The target is a LysR family transcriptional regulator from Francisella tularensis, or possibly one domain of it.

Target sequence: MLYELKLFVAVINYGNLSAAGREFYLSPASISNKINALEEYYQTNLLRRTKRKIVPTKAGEKLYTTAI

The site spans helical residues Ile12 to Tyr14, Ala19, Arg22, Glu23, Glu61 and Tyr64, loop residues Gly15, Asn16 and Thr50 to Lys53, and strand residues Val55 and Pro56. The binder is an antibody Fv.

Starting design: VH: EVQLQQSGPELVKPGASVKMSCKASGYTFTSFFMHWVKQKPGQGLEWIGYIVPLDGTTKYNEKFKGKATLTSDKSSSTAYMELSSLTSEDSAVYYCARLNHNSYWGQGTLVTVSA VL: DIVMTQSPATLSVTPGDRVSLSCRASQSDDLVVHWYRQKSHESPRLLIKYDSTLASGIPSRFSGSGSGSDFTLSINSVEPEDVGVYYCQNFSSDPYTFGSGTKLEIK

Predicted complex (target, then binder):
Amino acid sequence: MLYELKLFVAVINYGNLSAAGREFYLSPASISNKINALEEYYQTNLLRRTKRKIVPTKAGEKLYTTAI
Amino acid sequence: EVQLQQSGPELVKPGASVKMSCKASGYTFTSFFMHWVKQKPGQGLEWIGYIVPLDGTTKYNEKFKGKATLTSDKSSSTAYMELSSLTSEDSAVYYCARLNHNSYWGQGTLVTVSA
Amino acid sequence: DIVMTQSPATLSVTPGDRVSLSCRASQSDDLVVHWYRQKSHESPRLLIKYDSTLASGIPSRFSGSGSGSDFTLSINSVEPEDVGVYYCQNFSSDPYTFGSGTKLEIK
Repeated sequence: MLYELKLFVAVINYGNLSAAGREFYLSPASISNKINALEEYYQTNLLRRTKRKIVPTKAGEKLYTTAI
Repeated sequence: EVQLQQSGPELVKPGASVKMSCKASGYTFTSFFMHWVKQKPGQGLEWIGYIVPLDGTTKYNEKFKGKATLTSDKSSSTAYMELSSLTSEDSAVYYCARLNHNSYWGQGTLVTVSA
Repeated sequence: DIVMTQSPATLSVTPGDRVSLSCRASQSDDLVVHWYRQKSHESPRLLIKYDSTLASGIPSRFSGSGSGSDFTLSINSVEPEDVGVYYCQNFSSDPYTFGSGTKLEIK
């Protein structure tokens, strides 16, 4: 999961799937799939999606702090 | 620790241009947007735009298109803003800021446009 | 462009008062909002991120609530150090517009 964790950190840093995709050479759909895999691994939601923005959950904030 | 160090105050004539800098340290410069914000004396905050240092992508508030130009230099971890065709309406403090996830602001650059 | 309207423009209070500051977007639902305080002669400081998440190092007397296009910053017991101007910001997408500001004063 190290790759998916780095991707998760980048998504939060940019606050934007497209920008993270440019860094990792991934489409937004591919990023979403890898984040889903990370959430399955940790057995919790790490991000929540609104209409306009992707926002970390409390668990996501905790994981971000540990990962950096 | 994360720091954004901005260039010093500028006193300039109407019609001139000014270029100011924002040097970042304590984090990976290319991993975050860099935002710029205007504040006229005694007034509120106006978002100018951002640059993505990773690839130079920029986005501007429509009010500032043609007024502000954002650039960056990855090797020096420095973002720049140039203001053109200055008028008295451009007299303000200008901040650079990293706003995503956590907020870090430079100390501001005072620009005074005086005839 | 989304206009962020804050009310009241100025709020004069006594230490210990509970206060609520309003931020309303002109349109669009499901926004994400950040809140800042700017003290005199200082850069803004983040208080609340993502509508309701307390920023690191910010006292628990600060809280954020709301969703859609209506957001509230609350201070459950105002202290003298809370004097300043409070801004909300549309942090959903560009333009990342700031609100008009609420000035908090101590009587």

Binder residues are marked VH or VL and numbered sequentially along each chain; unmarked residues belong to the target. Every structure and verdict here is computed, and none has been checked by experiment. Each step is compared with the template, the best design so far.

What happens to target binding when the binder carries VH Thr57Gln?

Prediction: Binding probably improves, and this variant becomes the template. Both side chains at this CDR-H2 position only graze Arg22, so the contacts leave the gain unexplained.

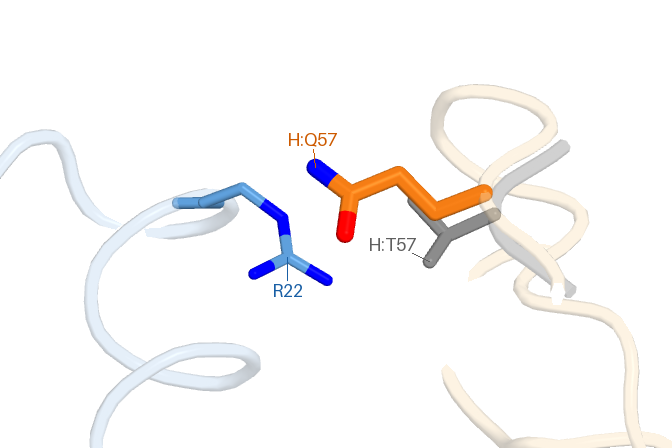
VH Thr57Gln beside Arg22, with the old side chain gray, the new one orange and target residues blue. These views use one predicted model apiece and draw its polar contacts as dashes; the discussion ignores those that don't recur across predictions.

How does predicted affinity change with VH Gln57Gly?

Prediction: It falls, so VH Gln57 stays. Glycine gives up the light touch on Arg22 and may also make the loop too flexible.

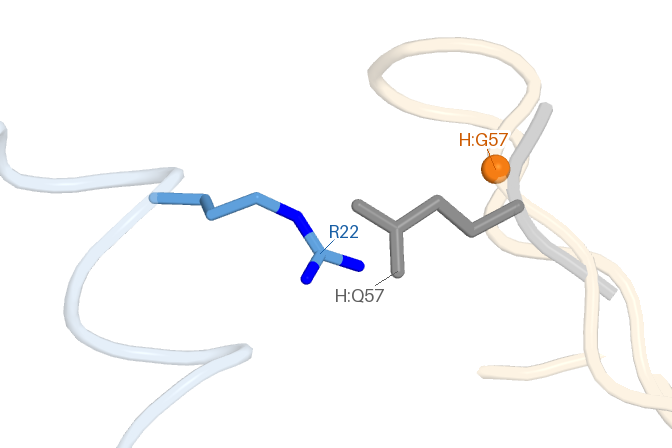
VH Gln57Gly near Arg22.

Is VL Asp30Ala + Phe91Trp + Ser92Trp + Ser93Tyr a stronger binder than the template?

Prediction: No, far weaker. In CDR-L3, VL Trp92 and VL Tyr93 lie more fully against the target loop than the serines do, but VL Trp91 lacks the earlier backbone hydrogen bond to Lys53. In CDR-L1, VL Ala30 leaves Thr50, and VL Asp29 loses a salt bridge to Arg52. Added bulk may be a poor trade for polar contacts on this basic loop.

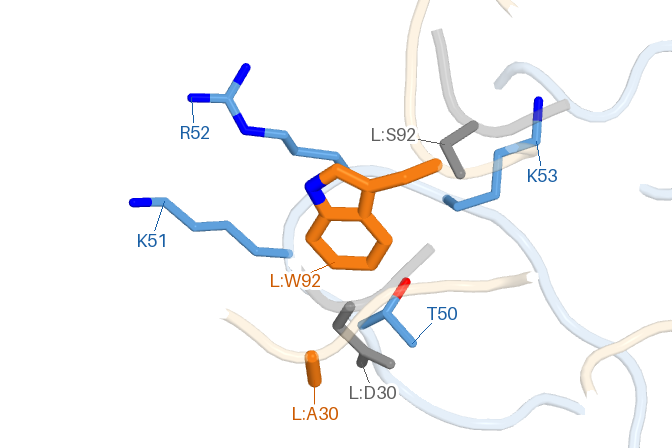
VL Ser92Trp and VL Asp30Ala with Thr50, Lys51, Arg52 and Lys53.

What does VH Ser31Asp + Phe32Tyr + Phe33Tyr + Val52Leu do to binding?

Prediction: Binding probably deteriorates sharply. In CDR-H1, VH Ser31 hydrogen-bonds to Glu23, whereas aspartate puts a like charge beside it. The tyrosines add hydrogen bonds to Asn13, Tyr64 and Asn16, and VH Leu52 settles against Tyr14, but packing on Ala19 and Arg22 is lost. Repulsion is a plausible cause, though no replacement is isolated.

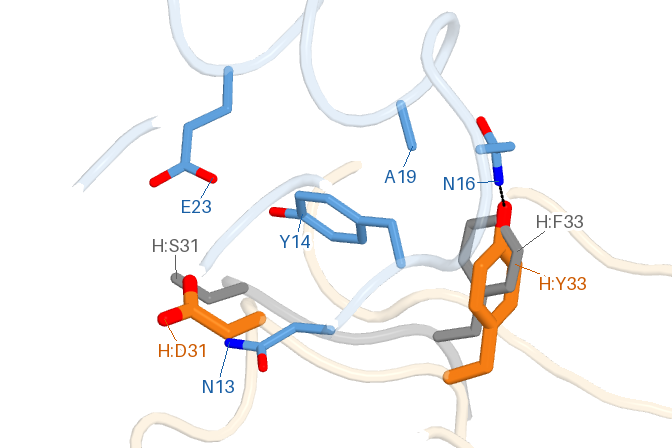
VH Phe33Tyr and VH Ser31Asp with Asn13, Tyr14, Asn16, Ala19 and Glu23.

What change in predicted affinity follows VH Leu54Phe + Gln57Pro with VL Asp51Ser + Ser93Asp?

Prediction: It rises, and all four enter the template. VH Phe54 rests on Glu23, where leucine meets both Glu23 and Arg22. VH Pro57 still skims Arg22 and may stiffen CDR-H2. VL Asp93 moves closer to Arg52 than serine does, offering a complementary charge, while VL position 51 has no lasting contact in either form. The credit cannot be divided among them.

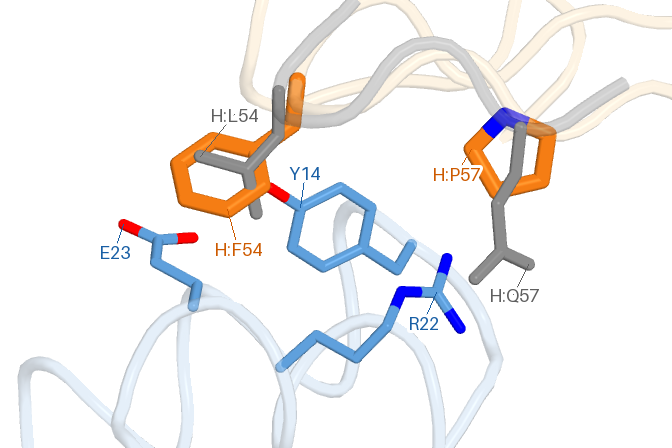
VH Leu54Phe and VH Gln57Pro with Tyr14, Arg22 and Glu23.

Does VH Asn102Asp make a stronger binder than the template?

Prediction: Yes, stronger, and it is carried forward. Neither residue at this CDR-H3 position keeps contact with the target. An effect on loop shape or overall charge is possible, but the contacts offer no explanation.

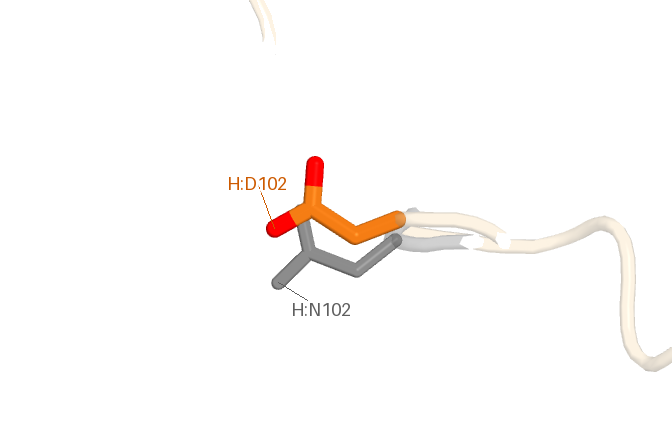
VH Asn102Asp, with no target residue near enough to be drawn.

How does binding respond to VH Val52Thr + His101Asp with VL Asp29Leu + Thr53Gly?

Prediction: Binding probably worsens greatly. VH His101 in CDR-H3 lies against Ile12 and Tyr64 and hydrogen-bonds to Glu61. Aspartate keeps the first two partners but loses Glu61, as might be expected between acids. VL Leu29 drops a faint contact with Lys51, and VH Phe33 comes off Asn16. The other two replacements remain peripheral.

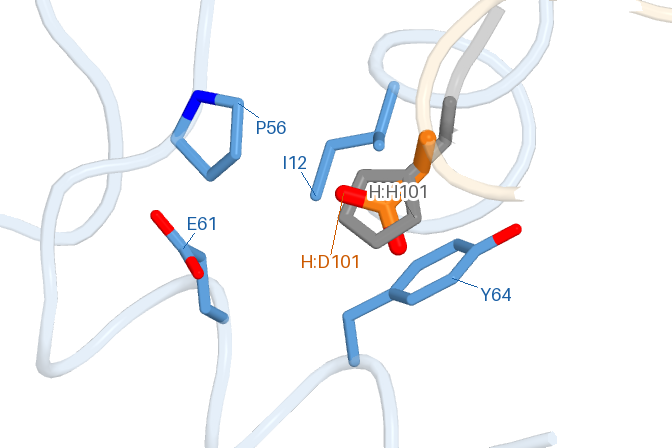
VH His101Asp with Ile12, Pro56, Glu61 and Tyr64.

How does VH Ser31Pro affect predicted affinity?

Prediction: It falls steeply. Proline, like serine, only brushes Asn13 and Tyr14, but neighboring VH Thr30 loses its backbone hydrogen bond to Tyr14. Proline probably constrains CDR-H1 in an unsuitable shape, which new contacts elsewhere do not offset.

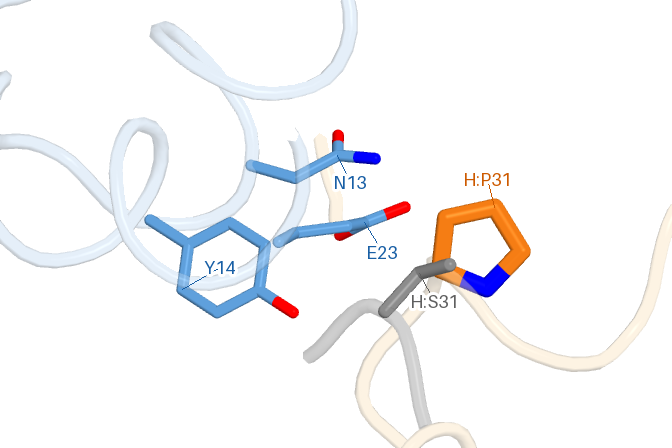
VH Ser31Pro with Asn13, Tyr14 and Glu23.

Does VL Val32Ile bind more strongly than the template?

Prediction: No, about equally, so valine stays. In CDR-L1, valine just reaches Thr50, Lys53 and Val55, while the longer isoleucine sits snugly on Thr50 and Val55. There seems to be room for the extra carbon but little reward for it.

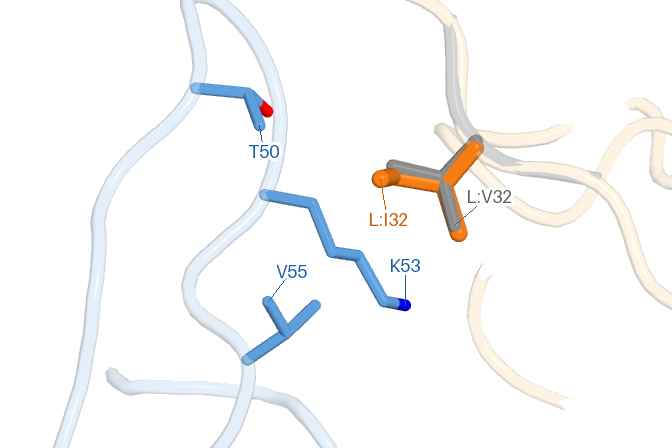
VL Val32Ile with Thr50, Lys53 and Val55.

What happens to binding with VH Phe32Ile + Pro57Leu and VL Val32Thr + Asp93Ala?

Prediction: Binding probably declines a great deal. VH Ile32 still meets Asn13 and VH Leu57 still grazes Arg22, but VL Thr32 retains only a touch on Val55, and VL Ala93 removes a negative charge near Arg52. VH Phe33 also slips off Asn16, and VH Asp55 stops packing on Arg22. Several small losses may be adding up.

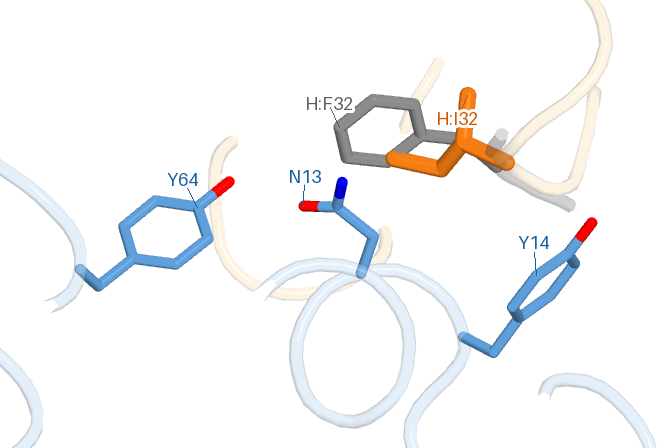
VH Phe32Ile with Asn13, Tyr14 and Tyr64.

Where does predicted affinity go with VH Phe32Leu + Phe33Met and VL Ser92Leu + Asp93Trp?

Prediction: Far down, and the variant cannot be placed reliably on the target. In the template, the two phenylalanines cover Asn13, Tyr14, Asn16 and Ala19, while the VL serine and aspartate face Arg52. Removing the rings while putting hydrophobic bulk beside an arginine may upset both patches.

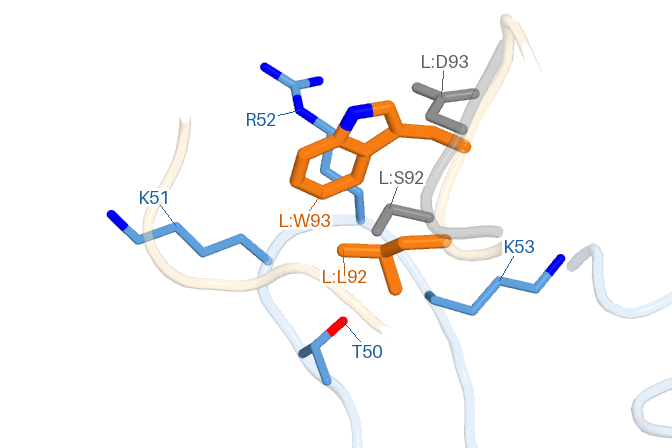
VL Asp93Trp and VL Ser92Leu, laid onto the template's pose, with Thr50, Lys51, Arg52 and Lys53.

Is VL Asp29Glu a stronger binder than the template?

Prediction: No, equivalent, and aspartate is kept. It makes only glancing contact with Lys51, whereas the longer glutamate forms a salt bridge with Arg52. The cost of shedding water and ordering flexible side chains may cancel that pairing's benefit.

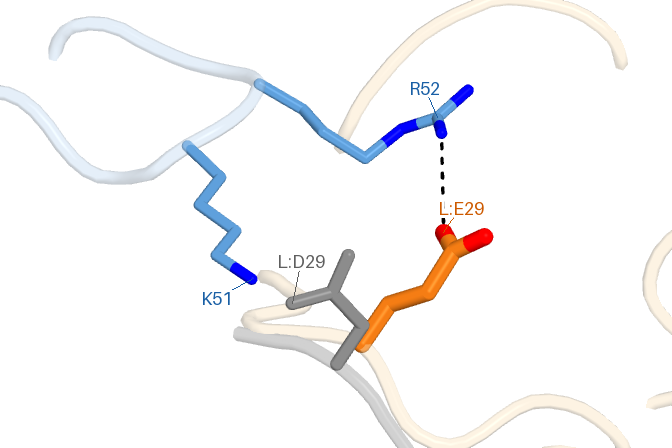
VL Asp29Glu with Lys51 and Arg52.

How does binding fare with VH Phe32Ala + His101Lys and VL Asp29Asn + Tyr50Phe?

Prediction: Binding probably deteriorates severely, and no dependable bound arrangement emerges. The replacements remove the ring on Asn13, the histidine beside Glu61, an acid near Lys51 and the hydroxyl of the CDR-L2 tyrosine over Val55 and Pro56. Lysine could complement Glu61 in charge but may not match histidine's shape; its own effect is unknown.

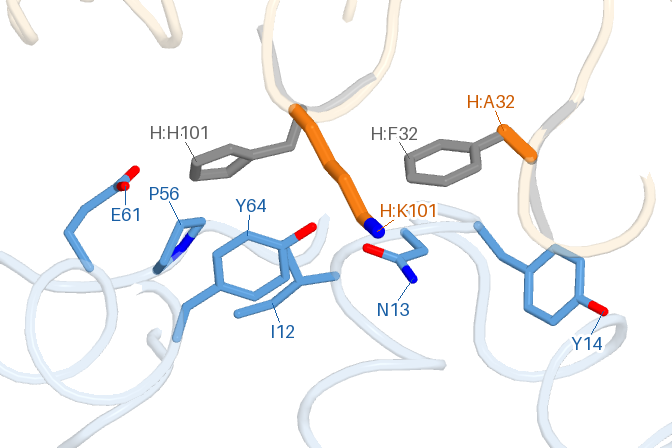
VH His101Lys and VH Phe32Ala, laid onto the template's pose, with Ile12, Asn13, Tyr14, Pro56, Glu61 and Tyr64.

What becomes of predicted affinity with VH Phe33Ile + Asp55Glu + Asn100His and VL Asp30Leu?

Prediction: It drops heavily. VH Ile33 keeps Tyr14 but gives up Asn16 and Ala19, and VH Glu55 lacks aspartate's salt bridge to Arg22. VL Leu30 stays on Thr50 but loses the hydrogen bond to the Lys51 backbone, which its side chain cannot make. VH His100 sits as loosely as asparagine. The losses on both chains probably contribute.

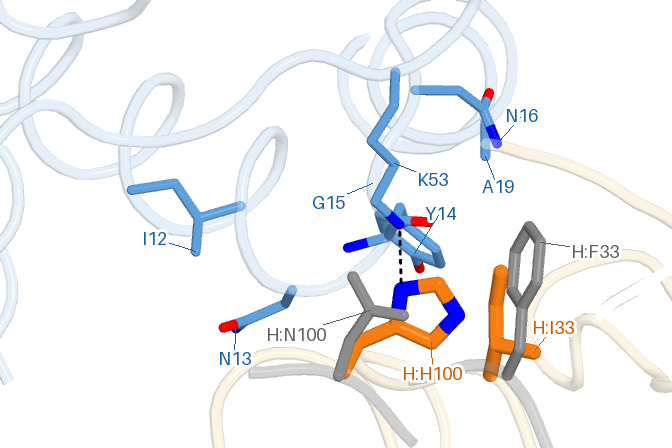
VH Asn100His and VH Phe33Ile with Ile12, Asn13, Tyr14, Gly15, Asn16, Ala19 and Lys53.

Does VH Asp55Glu alone give a stronger binder than the template?

Prediction: No, much weaker. Here glutamate preserves both the packing and the salt bridge on Arg22, yet VH Phe33 loses Asn16 and VL Thr53 moves against Glu61. The extra methylene in CDR-H2 may shift how the whole binder sits, so matching the charge appears insufficient.

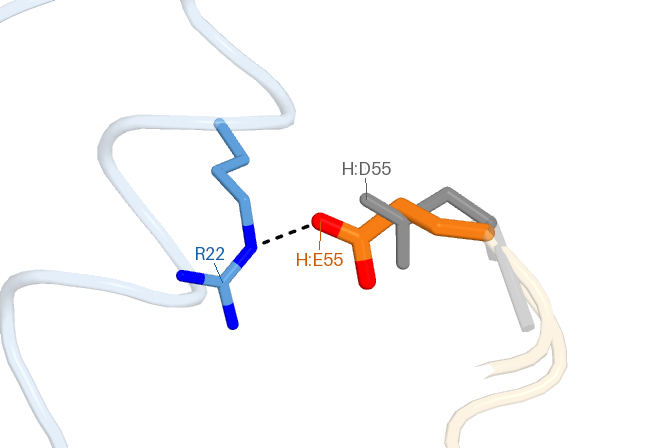
VH Asp55Glu beside Arg22.

What happens to binding when the binder carries VH Phe32Ser + Phe33Met + Phe54Tyr and VL Phe91Asp?

Prediction: Binding probably suffers greatly. VH Tyr54 adds a hydrogen bond to Tyr25, and VL Asp91 a salt bridge to Lys53. However, VH Ser32 and VH Met33 only skim the surface that the phenylalanines cover, and VH His101 loses its hydrogen bond to Glu61. The new polar contacts apparently cannot make up for these losses.

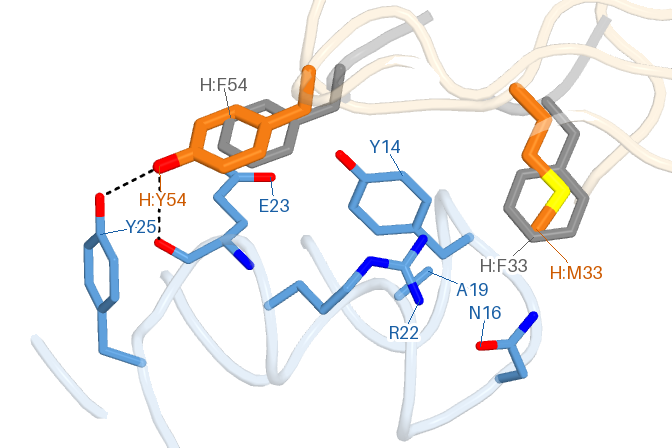
VH Phe54Tyr and VH Phe33Met with Tyr14, Asn16, Ala19, Arg22, Glu23 and Tyr25.

The best design overall is the template established in step 6. It differs from the start by VH Leu54Phe + Thr57Pro + Asn102Asp and VL Asp51Ser + Ser93Asp. Its interface is modelled with confidence, and it is predicted to bind far better than the starting design.

Final design: VH: EVQLQQSGPELVKPGASVKMSCKASGYTFTSFFMHWVKQKPGQGLEWIGYIVPFDGPTKYNEKFKGKATLTSDKSSSTAYMELSSLTSEDSAVYYCARLNHDSYWGQGTLVTVSA VL: DIVMTQSPATLSVTPGDRVSLSCRASQSDDLVVHWYRQKSHESPRLLIKYSSTLASGIPSRFSGSGSGSDFTLSINSVEPEDVGVYYCQNFSDDPYTFGSGTKLEIK

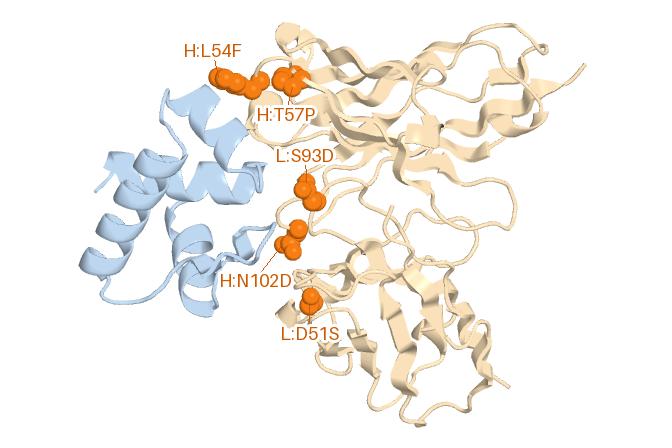
The final complex, with the target pale blue, the binder pale orange and side chains that differ from the start as orange spheres.

Against the target's helices, the predictions favor phenylalanine at VH 32 and 33 to cover Asn13, Tyr14, Asn16 and Ala19, and histidine at VH 101 to meet Ile12, Glu61 and Tyr64, although these positions change only in combinations. Single replacements support the short aspartate at VH 55 for Arg22, and serine over proline at VH 31, beside the backbone bond from VH Thr30 to Tyr14. The favored design also has VH Phe54 on Glu23, VH Pro57 at the edge and VH Asp102 away from the target.

Along the basic loop, the predictions lean toward small polar or acidic residues at VL 30, 92 and 93, with VL Phe91 against Lys53. VL Tyr50 covers Val55 and Pro56, and framework VL Lys49 pairs with Glu61, though that lysine is never varied. They argue against glycine at VH 57, proline at VH 31 and glutamate at VH 55, and less certainly against acids facing Glu23 or Glu61 and hydrophobic bulk beside Arg52. An added contact earns little in these models by itself, and preserving the existing fit appears to matter more.